The target is coenzyme PQQ synthesis protein D (PqqD) from Actinomycetes.

Target sequence: MERIEVDLHDRGNAAVLRLPPRRFPGVLIQGDSLSVLREDVELVRAALRAGDLVTAREWADHLGAELDALLGHYVAVLDRDGITLPFVRPPPPPGPTAGPAPDWAGDGG

Starting nanobody, numbered sequentially along the chain: QLQLVESGGGLVQAGGSMRLSCAASRNIVGYYVGWHRQAPGKQRELVAKIGLFSADYADSVKGRFTISRDNTKNTVYLQMNSLKVEDTAVYYCAAVDRLSGELYWGQGTQVTVSS

The structures and outcomes that follow are a structural model's predictions, plausible but untested by experiment.

In terms of binding, is a design with Gly51→Ser and Phe53→Tyr in the nanobody's CDR2 an improvement or a regression over the start? A predicted improvement. Gly51 only grazes the target's Glu66, whereas serine's hydroxyl can reach that carboxylate, and a hydrogen bond forms as the binder's Ser54 loses one to the same residue. Tyr53 keeps phenylalanine's backbone bond to Glu66 and its contacts with target Ala14 and Leu70, but no longer lies against Leu37 or Glu66. The binder's Lys49 also gains contact with target Pro102 and Trp104. Neither substitution can be credited alone, and both enter the parent sequence, the best design so far.

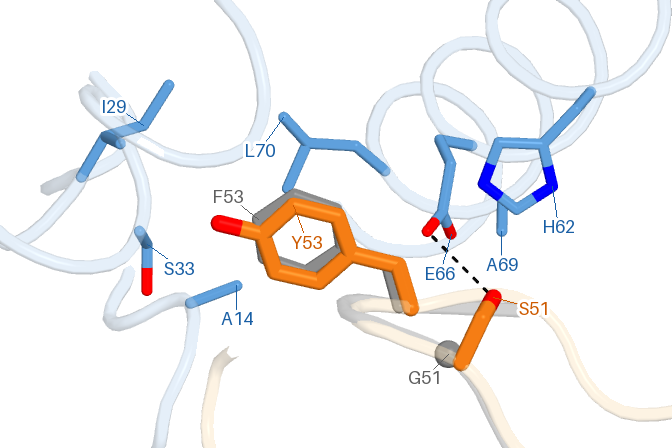
Gly51→Ser and Phe53→Tyr, with old side chains in gray, new ones in orange, and target residues including Ala14, Glu66 and Leu70 in blue. Here and below, any dashes link polar atoms that lie close in one sampled model; the discussion ignores those that don't recur across predictions.

Is a design with Gly30→His in CDR1 and Arg98→Lys in CDR3 a poorer binder than the parent sequence? No, it is predicted to be a better one, and both substitutions are kept. Arg98 contacts target Val36 and forms salt bridges with Glu39 and Asp40. Lysine keeps the positive charge and the Asp40 bridge, and hydrogen-bonds to target His62. His30 brushes target Val36, as glycine does, and also Glu39. Lysine may fit this acidic patch better, though its effect is not isolated.

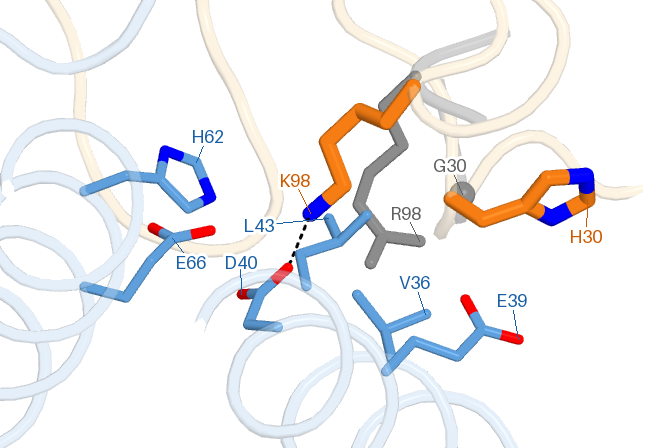
Gly30→His and Arg98→Lys near target Val36, Glu39, Asp40 and His62.

What is the verdict on Tyr53→Phe with Val96→Leu in CDR3: tighter, looser or the same binding? About the same in the model, so the parent sequence stays. Either ring at 53 rests against target Leu37, Glu66 and Leu70, suggesting that the hydroxyl matters little. The longer Leu96 reaches beyond target Trp104 to Pro102 and Asp103, without evident benefit.

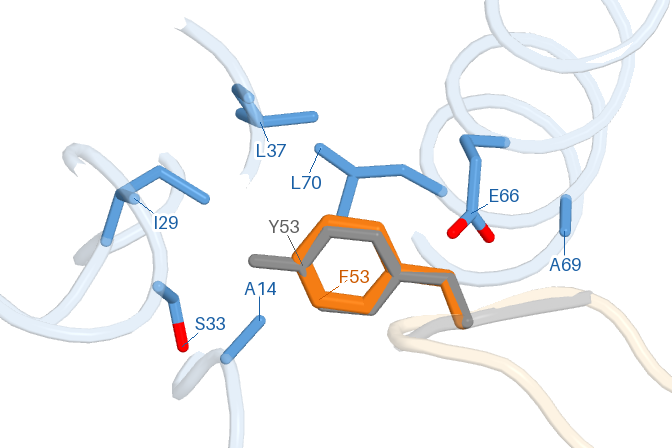
Tyr53→Phe beside target Leu37, Glu66 and Leu70.

Is binding diminished by Leu52→Ile in CDR2 with Leu103→Phe in CDR3? Yes, predicted binding is diminished, and neither is kept. Leu52 lies across Ser33, Val36 and Leu37 on a target helix. Isoleucine, which branches closer to the backbone, trades Ser33 for Glu66. Phe103 meets target Trp104 as leucine does, while the binder's Tyr32 and Lys49 lose contact with target Pro102. Both positions remain hydrophobic, so shape is the likelier problem.

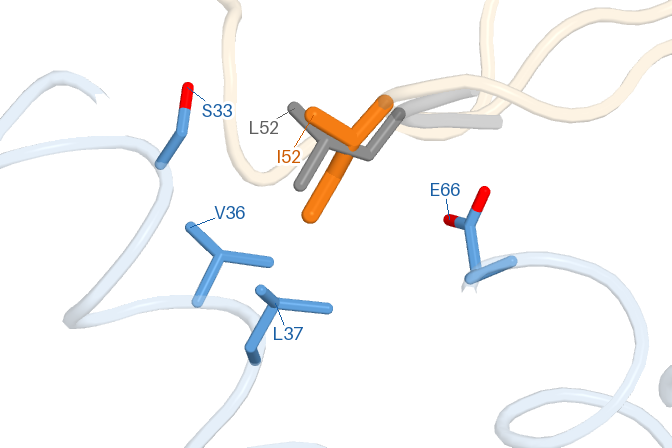
Leu52→Ile among target Ser33, Val36, Leu37 and Glu66.

Imagine a design that differs from the parent sequence only by Val29→Lys in CDR1 and Leu103→Asn. How would its affinity compare? It is expected to be far lower, and the model cannot place the binder reliably. In the parent, Val29 sits against target Asp32 and Val36, and Leu103 against target Trp104. Charged or polar replacements plausibly weaken these nonpolar contacts, and the pair is dropped.

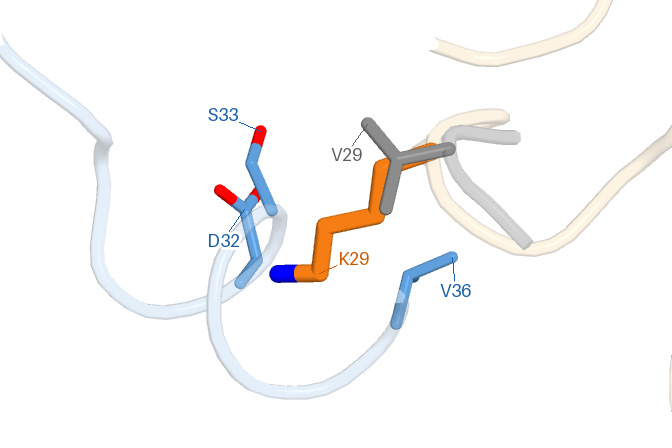
Val29→Lys laid onto the parent's pose, near target Asp32, Ser33 and Val36.

Does Tyr32→His in CDR1, together with Tyr53→Asn, reduce affinity? Yes, predicted affinity falls sharply, and no dependable complex emerges. The binder's Tyr32 hydrogen-bonds to target His62 and touches Pro102 and Trp104, while Tyr53 covers target Leu37 and Leu70. Smaller, more polar side chains probably cover these surfaces poorly. The parent sequence is retained.

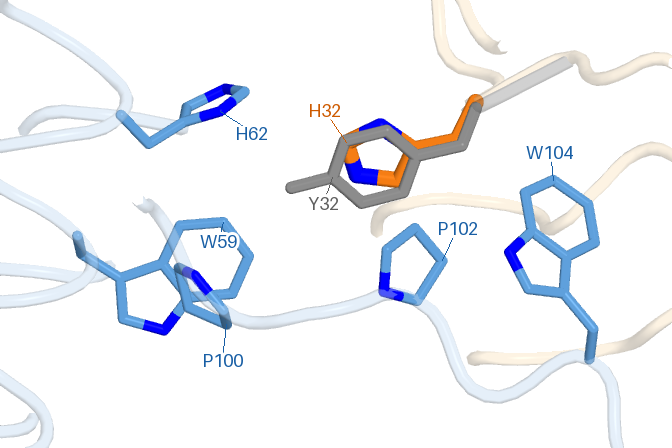
Tyr32→His laid onto the parent's pose, near target Trp59, His62, Pro102 and Trp104.

Is Tyr53→Phe with Leu99→Asp in CDR3 an improvement or a regression? A large predicted regression, with the binding geometry left uncertain, and it is set aside. Leu99 normally leans on target Leu43, and aspartate would replace that hydrophobic contact with a negative charge near the target's Glu39 and Asp40. Since Phe53 is tolerated alongside Leu96, Asp99 is the stronger suspect.

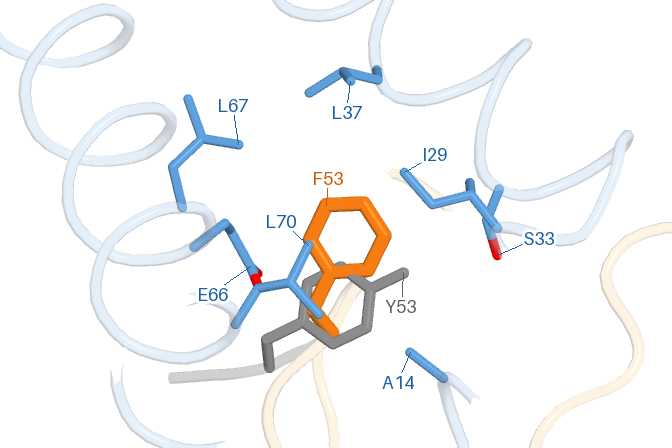
Tyr53→Phe with target Ala14, Leu37, Glu66 and Leu70.

Is a design with His30→Val and Ser51→Lys a poorer binder than the parent sequence? Yes, a far poorer one by prediction, and it is discarded. Position 30 makes only glancing contact either way. Lys51 loses serine's hydrogen bond to target Glu66 and merely skims that residue and His62. An opposite charge does not guarantee a salt bridge: lysine may be too long for this spot.

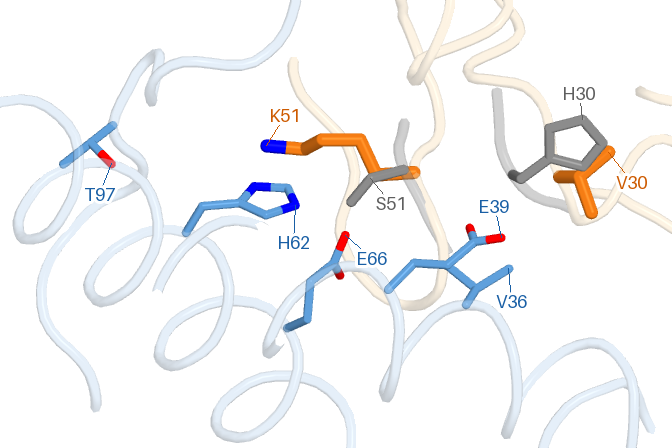
His30→Val and Ser51→Lys near target Val36, Glu39, His62 and Glu66.

Does Ser51→Lys with Ala94→Leu in CDR3 give tighter, looser or the same binding? Much looser, the model predicts, and it settles on no clear arrangement. The pair removes the serine that bonds to target Glu66 and adds bulk where the small Ala94 meets target Trp104. Crowding at either site could be responsible, and neither substitution is kept.

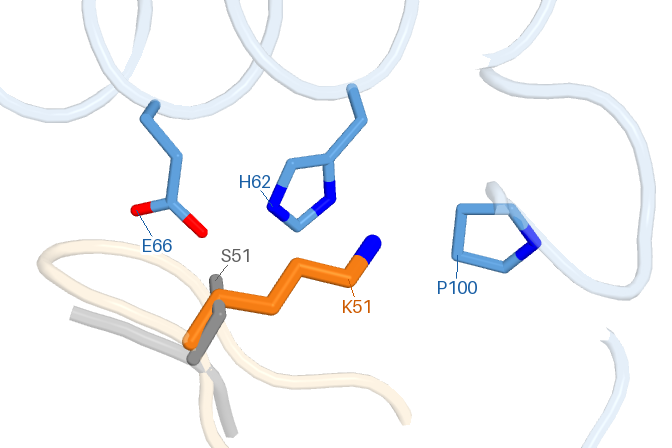
Ser51→Lys beside target His62, Glu66 and Pro100.

Is binding diminished in a design with Lys98→Arg and Leu99→Glu? Yes, computed binding is diminished, so the parent sequence stands. Arginine keeps the salt bridge to target Asp40 and touches Val36, but lacks lysine's hydrogen bond to His62. Glu99 gives up target Leu43 and finds no lasting partner. A new hydrogen bond from the binder's His30 to target Glu39 apparently fails to compensate.

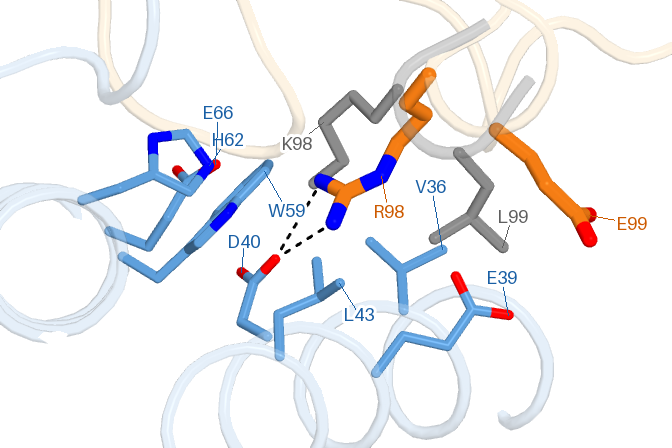
Lys98→Arg and Leu99→Glu near target Val36, Asp40, Leu43 and His62.

Suppose the only changes are Val33→Met in CDR1 and Leu52→Met. How would affinity compare? It is predicted to be far lower, and both are dropped. Their own contacts do not explain this: binder residue 33 still grazes target Trp104, and Met52 keeps all of leucine's partners. Elsewhere, the binder's Lys49, Tyr53 and Ser54 lose target Pro102, Leu37 and Ala65, respectively, hinting that the longer side chains shift CDR2.

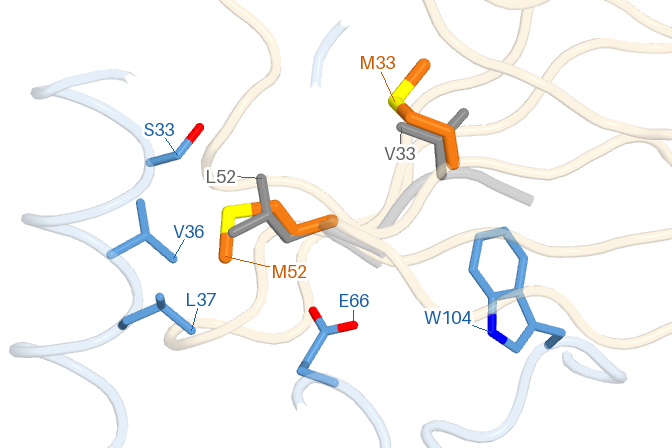
Val33→Met and Leu52→Met with target Ser33, Val36, Leu37 and Trp104.

Do Ser51→Thr and Tyr53→Met reduce affinity? Yes, modelled affinity drops steeply, with no trustworthy structure to inspect. Threonine keeps a hydroxyl but adds a methyl group beside target Glu66, and methionine replaces the flat ring over target Leu37 and Leu70 with a flexible chain. Either could spoil the fit, and neither carries forward.

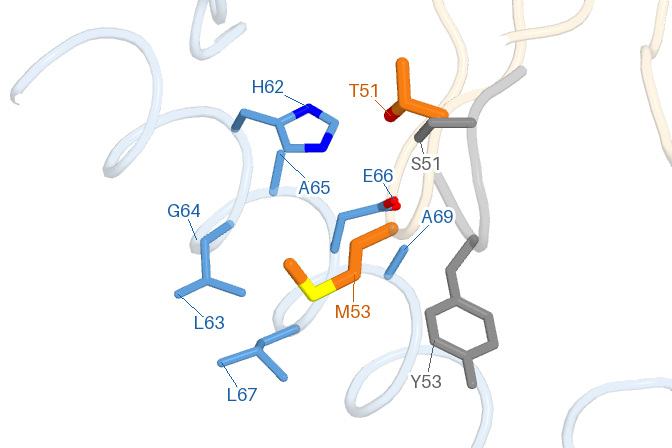
Ser51→Thr and Tyr53→Met laid onto the parent's pose, near target His62, Ala65, Glu66 and Ala69.

Is Ser51→Gly with Tyr53→Leu an improvement or a regression over the parent sequence? A large regression in predicted binding, so the parent stays. Glycine forfeits the hydrogen bond to target Glu66. Leu53 keeps its backbone bond to Glu66 and its contact with target Leu70, but loses Leu37. Hydrophobic character alone may not replace a ring here, although the missing serine confounds the comparison.

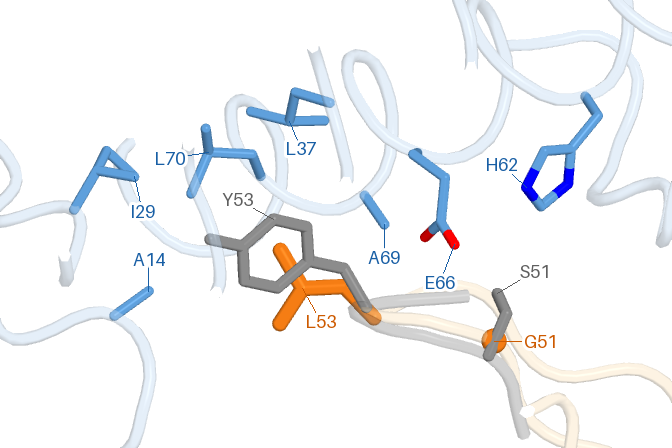
Ser51→Gly and Tyr53→Leu beside target Leu37, Glu66 and Leu70.

Do Leu99→His and Leu103→Glu make a poorer binder? Yes, a poorer one in the model, and they are not adopted. Histidine still rests on target Leu43, but Glu103 scarcely reaches target Trp104. A carboxylate is a poor substitute for leucine against an indole ring, which may account for the decline.

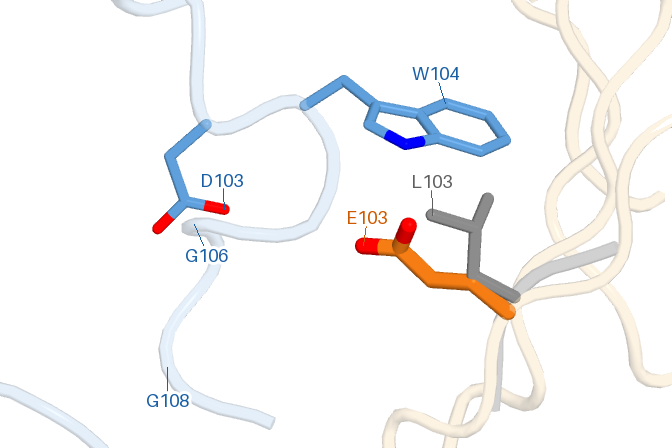
Leu103→Glu near target Asp103, Trp104, Gly106 and Gly108.

What is the verdict on Tyr32→Phe: tighter, looser or the same? Tighter, by prediction, and Phe32 joins the parent sequence. Removing the hydroxyl costs a hydrogen bond to target His62, but the ring stays against His62 and Pro102 and exchanges Trp104 for Trp59. The binder's Lys98 also settles against His62, and Ser54 regains a hydrogen bond to target Glu66. This substitution acts alone and so earns the credit, probably because a plain ring suits these largely nonpolar surroundings.

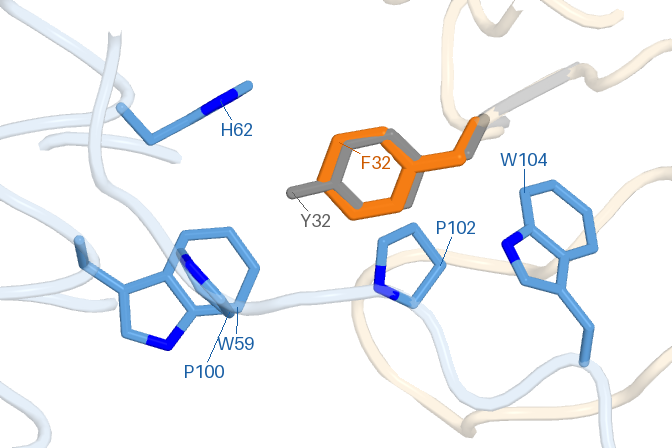
Tyr32→Phe among target Trp59, His62, Pro102 and Trp104.

Is binding diminished by Lys98→Val? Yes, it is predicted to be greatly diminished, and the binder's placement becomes uncertain. Lysine forms a salt bridge with target Asp40, hydrogen-bonds to His62 and lies along Trp59 and His62. Valine has neither the charge nor the reach, which likely explains the loss. Lysine stays.

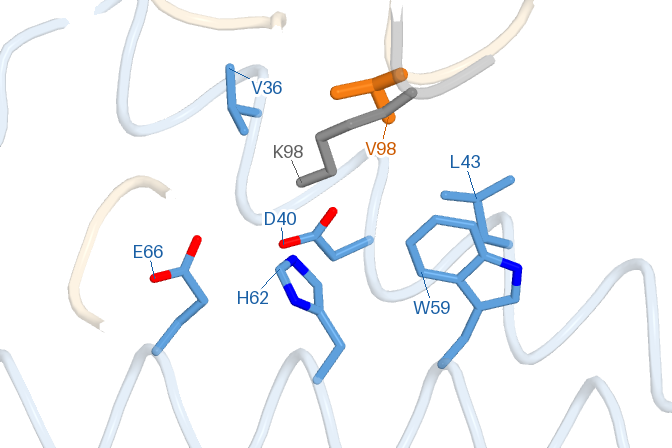
Lys98→Val laid onto the parent's pose, near target Asp40, Trp59 and His62.

Imagine Tyr53→Phe and Val96→Leu again, now on the parent sequence carrying Phe32. How would affinity compare? Predicted affinity is roughly unchanged, and the pair is not adopted. Phe53 preserves the contacts with target Leu37 and Leu70, and Leu96 again adds target Pro102 and Asp103. Touching more residues does not necessarily make a better design.

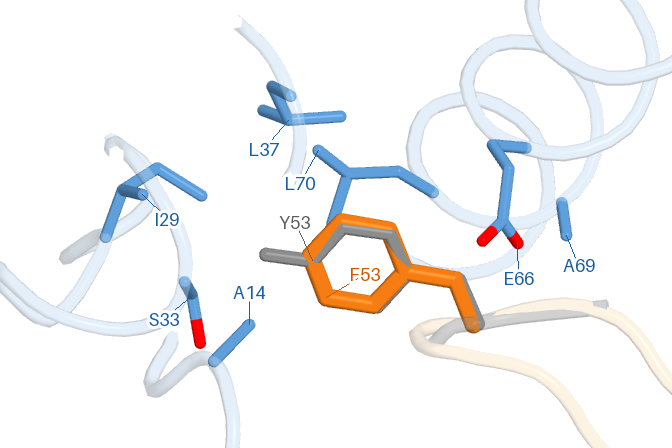
Tyr53→Phe near target Ala14, Leu37, Glu66 and Leu70.

Do Tyr53→Asn and Asp56→Thr, both in CDR2, reduce affinity? Yes, expected affinity falls a long way, without a convincing bound structure, and both are dropped. Asp56 has no consistent partner on the target, so suspicion falls on losing the ring over target Leu37 and Leu70. An indirect effect of Thr56 on the loop remains possible.

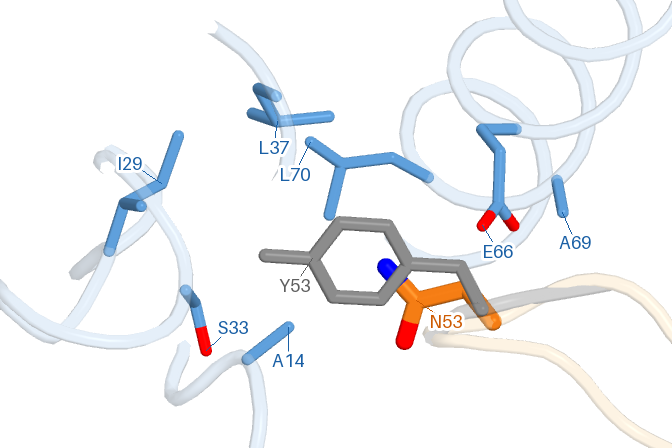
Tyr53→Asn laid onto the parent's pose, beside target Leu37, Glu66 and Leu70.

Is Leu52→Phe an improvement or a regression? A large predicted regression, so leucine stays. Phenylalanine keeps target Ser33 and the backbone bond to Glu66 but loses Val36 and Leu37, and the binder's Tyr53 loses Leu37 too. The rigid ring seems too bulky for the space that leucine fills.

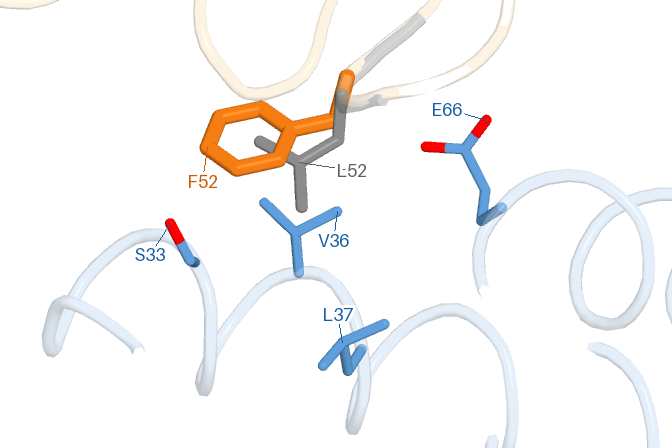
Leu52→Phe among target Ser33, Val36, Leu37 and Glu66.

The best design overall carries Gly30→His, Tyr32→Phe, Gly51→Ser, Phe53→Tyr and Arg98→Lys. It is predicted to bind far better than the starting nanobody, with a confidently modelled interface.

Final sequence: QLQLVESGGGLVQAGGSMRLSCAASRNIVHYFVGWHRQAPGKQRELVAKISLYSADYADSVKGRFTISRDNTKNTVYLQMNSLKVEDTAVYYCAAVDKLSGELYWGQGTQVTVSS

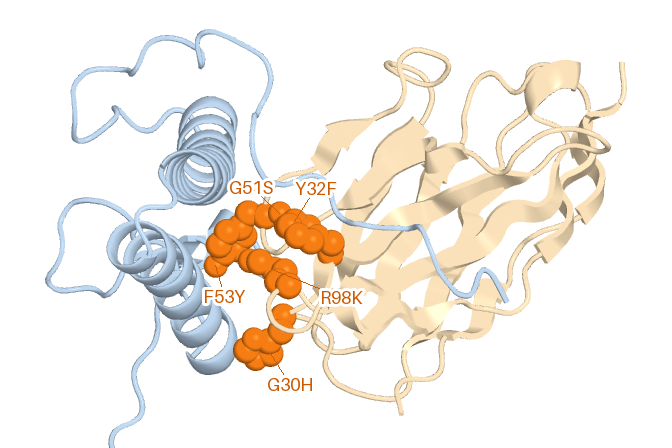
The final complex, with the target in pale blue, the binder in pale orange and the side chains that differ from the start as orange spheres.

Against PqqD, the predictions favor a CDR2 that fits closely around the target's Glu66 and the neighboring hydrophobic helix surfaces. That means a small hydrogen-bonding serine at binder position 51, leucine at 52 against target Ser33, Val36 and Leu37, and an aromatic ring at 53 over target Leu37 and Leu70, where tyrosine and phenylalanine appear comparable. The backbone of binder residues 52 to 54 also bonds to Glu66.

Elsewhere in the binder, they favor phenylalanine at 32 among target Trp59, His62 and Pro102, and a long, positive side chain at 98 for target Asp40, with lysine in the best design. Nonpolar residues complete the interface: Val29 against target Val36, Leu99 against target Leu43, and Ala94, Val96 and Leu103 around target Trp104.

The clearest things to avoid are phenylalanine at 52 and valine at 98, each tested alone. Paired substitutions also argue, less directly, against lysine at 51, isoleucine or methionine at 52, nonaromatic residues at 53, acids at 99, and polar replacements at 29 and 103.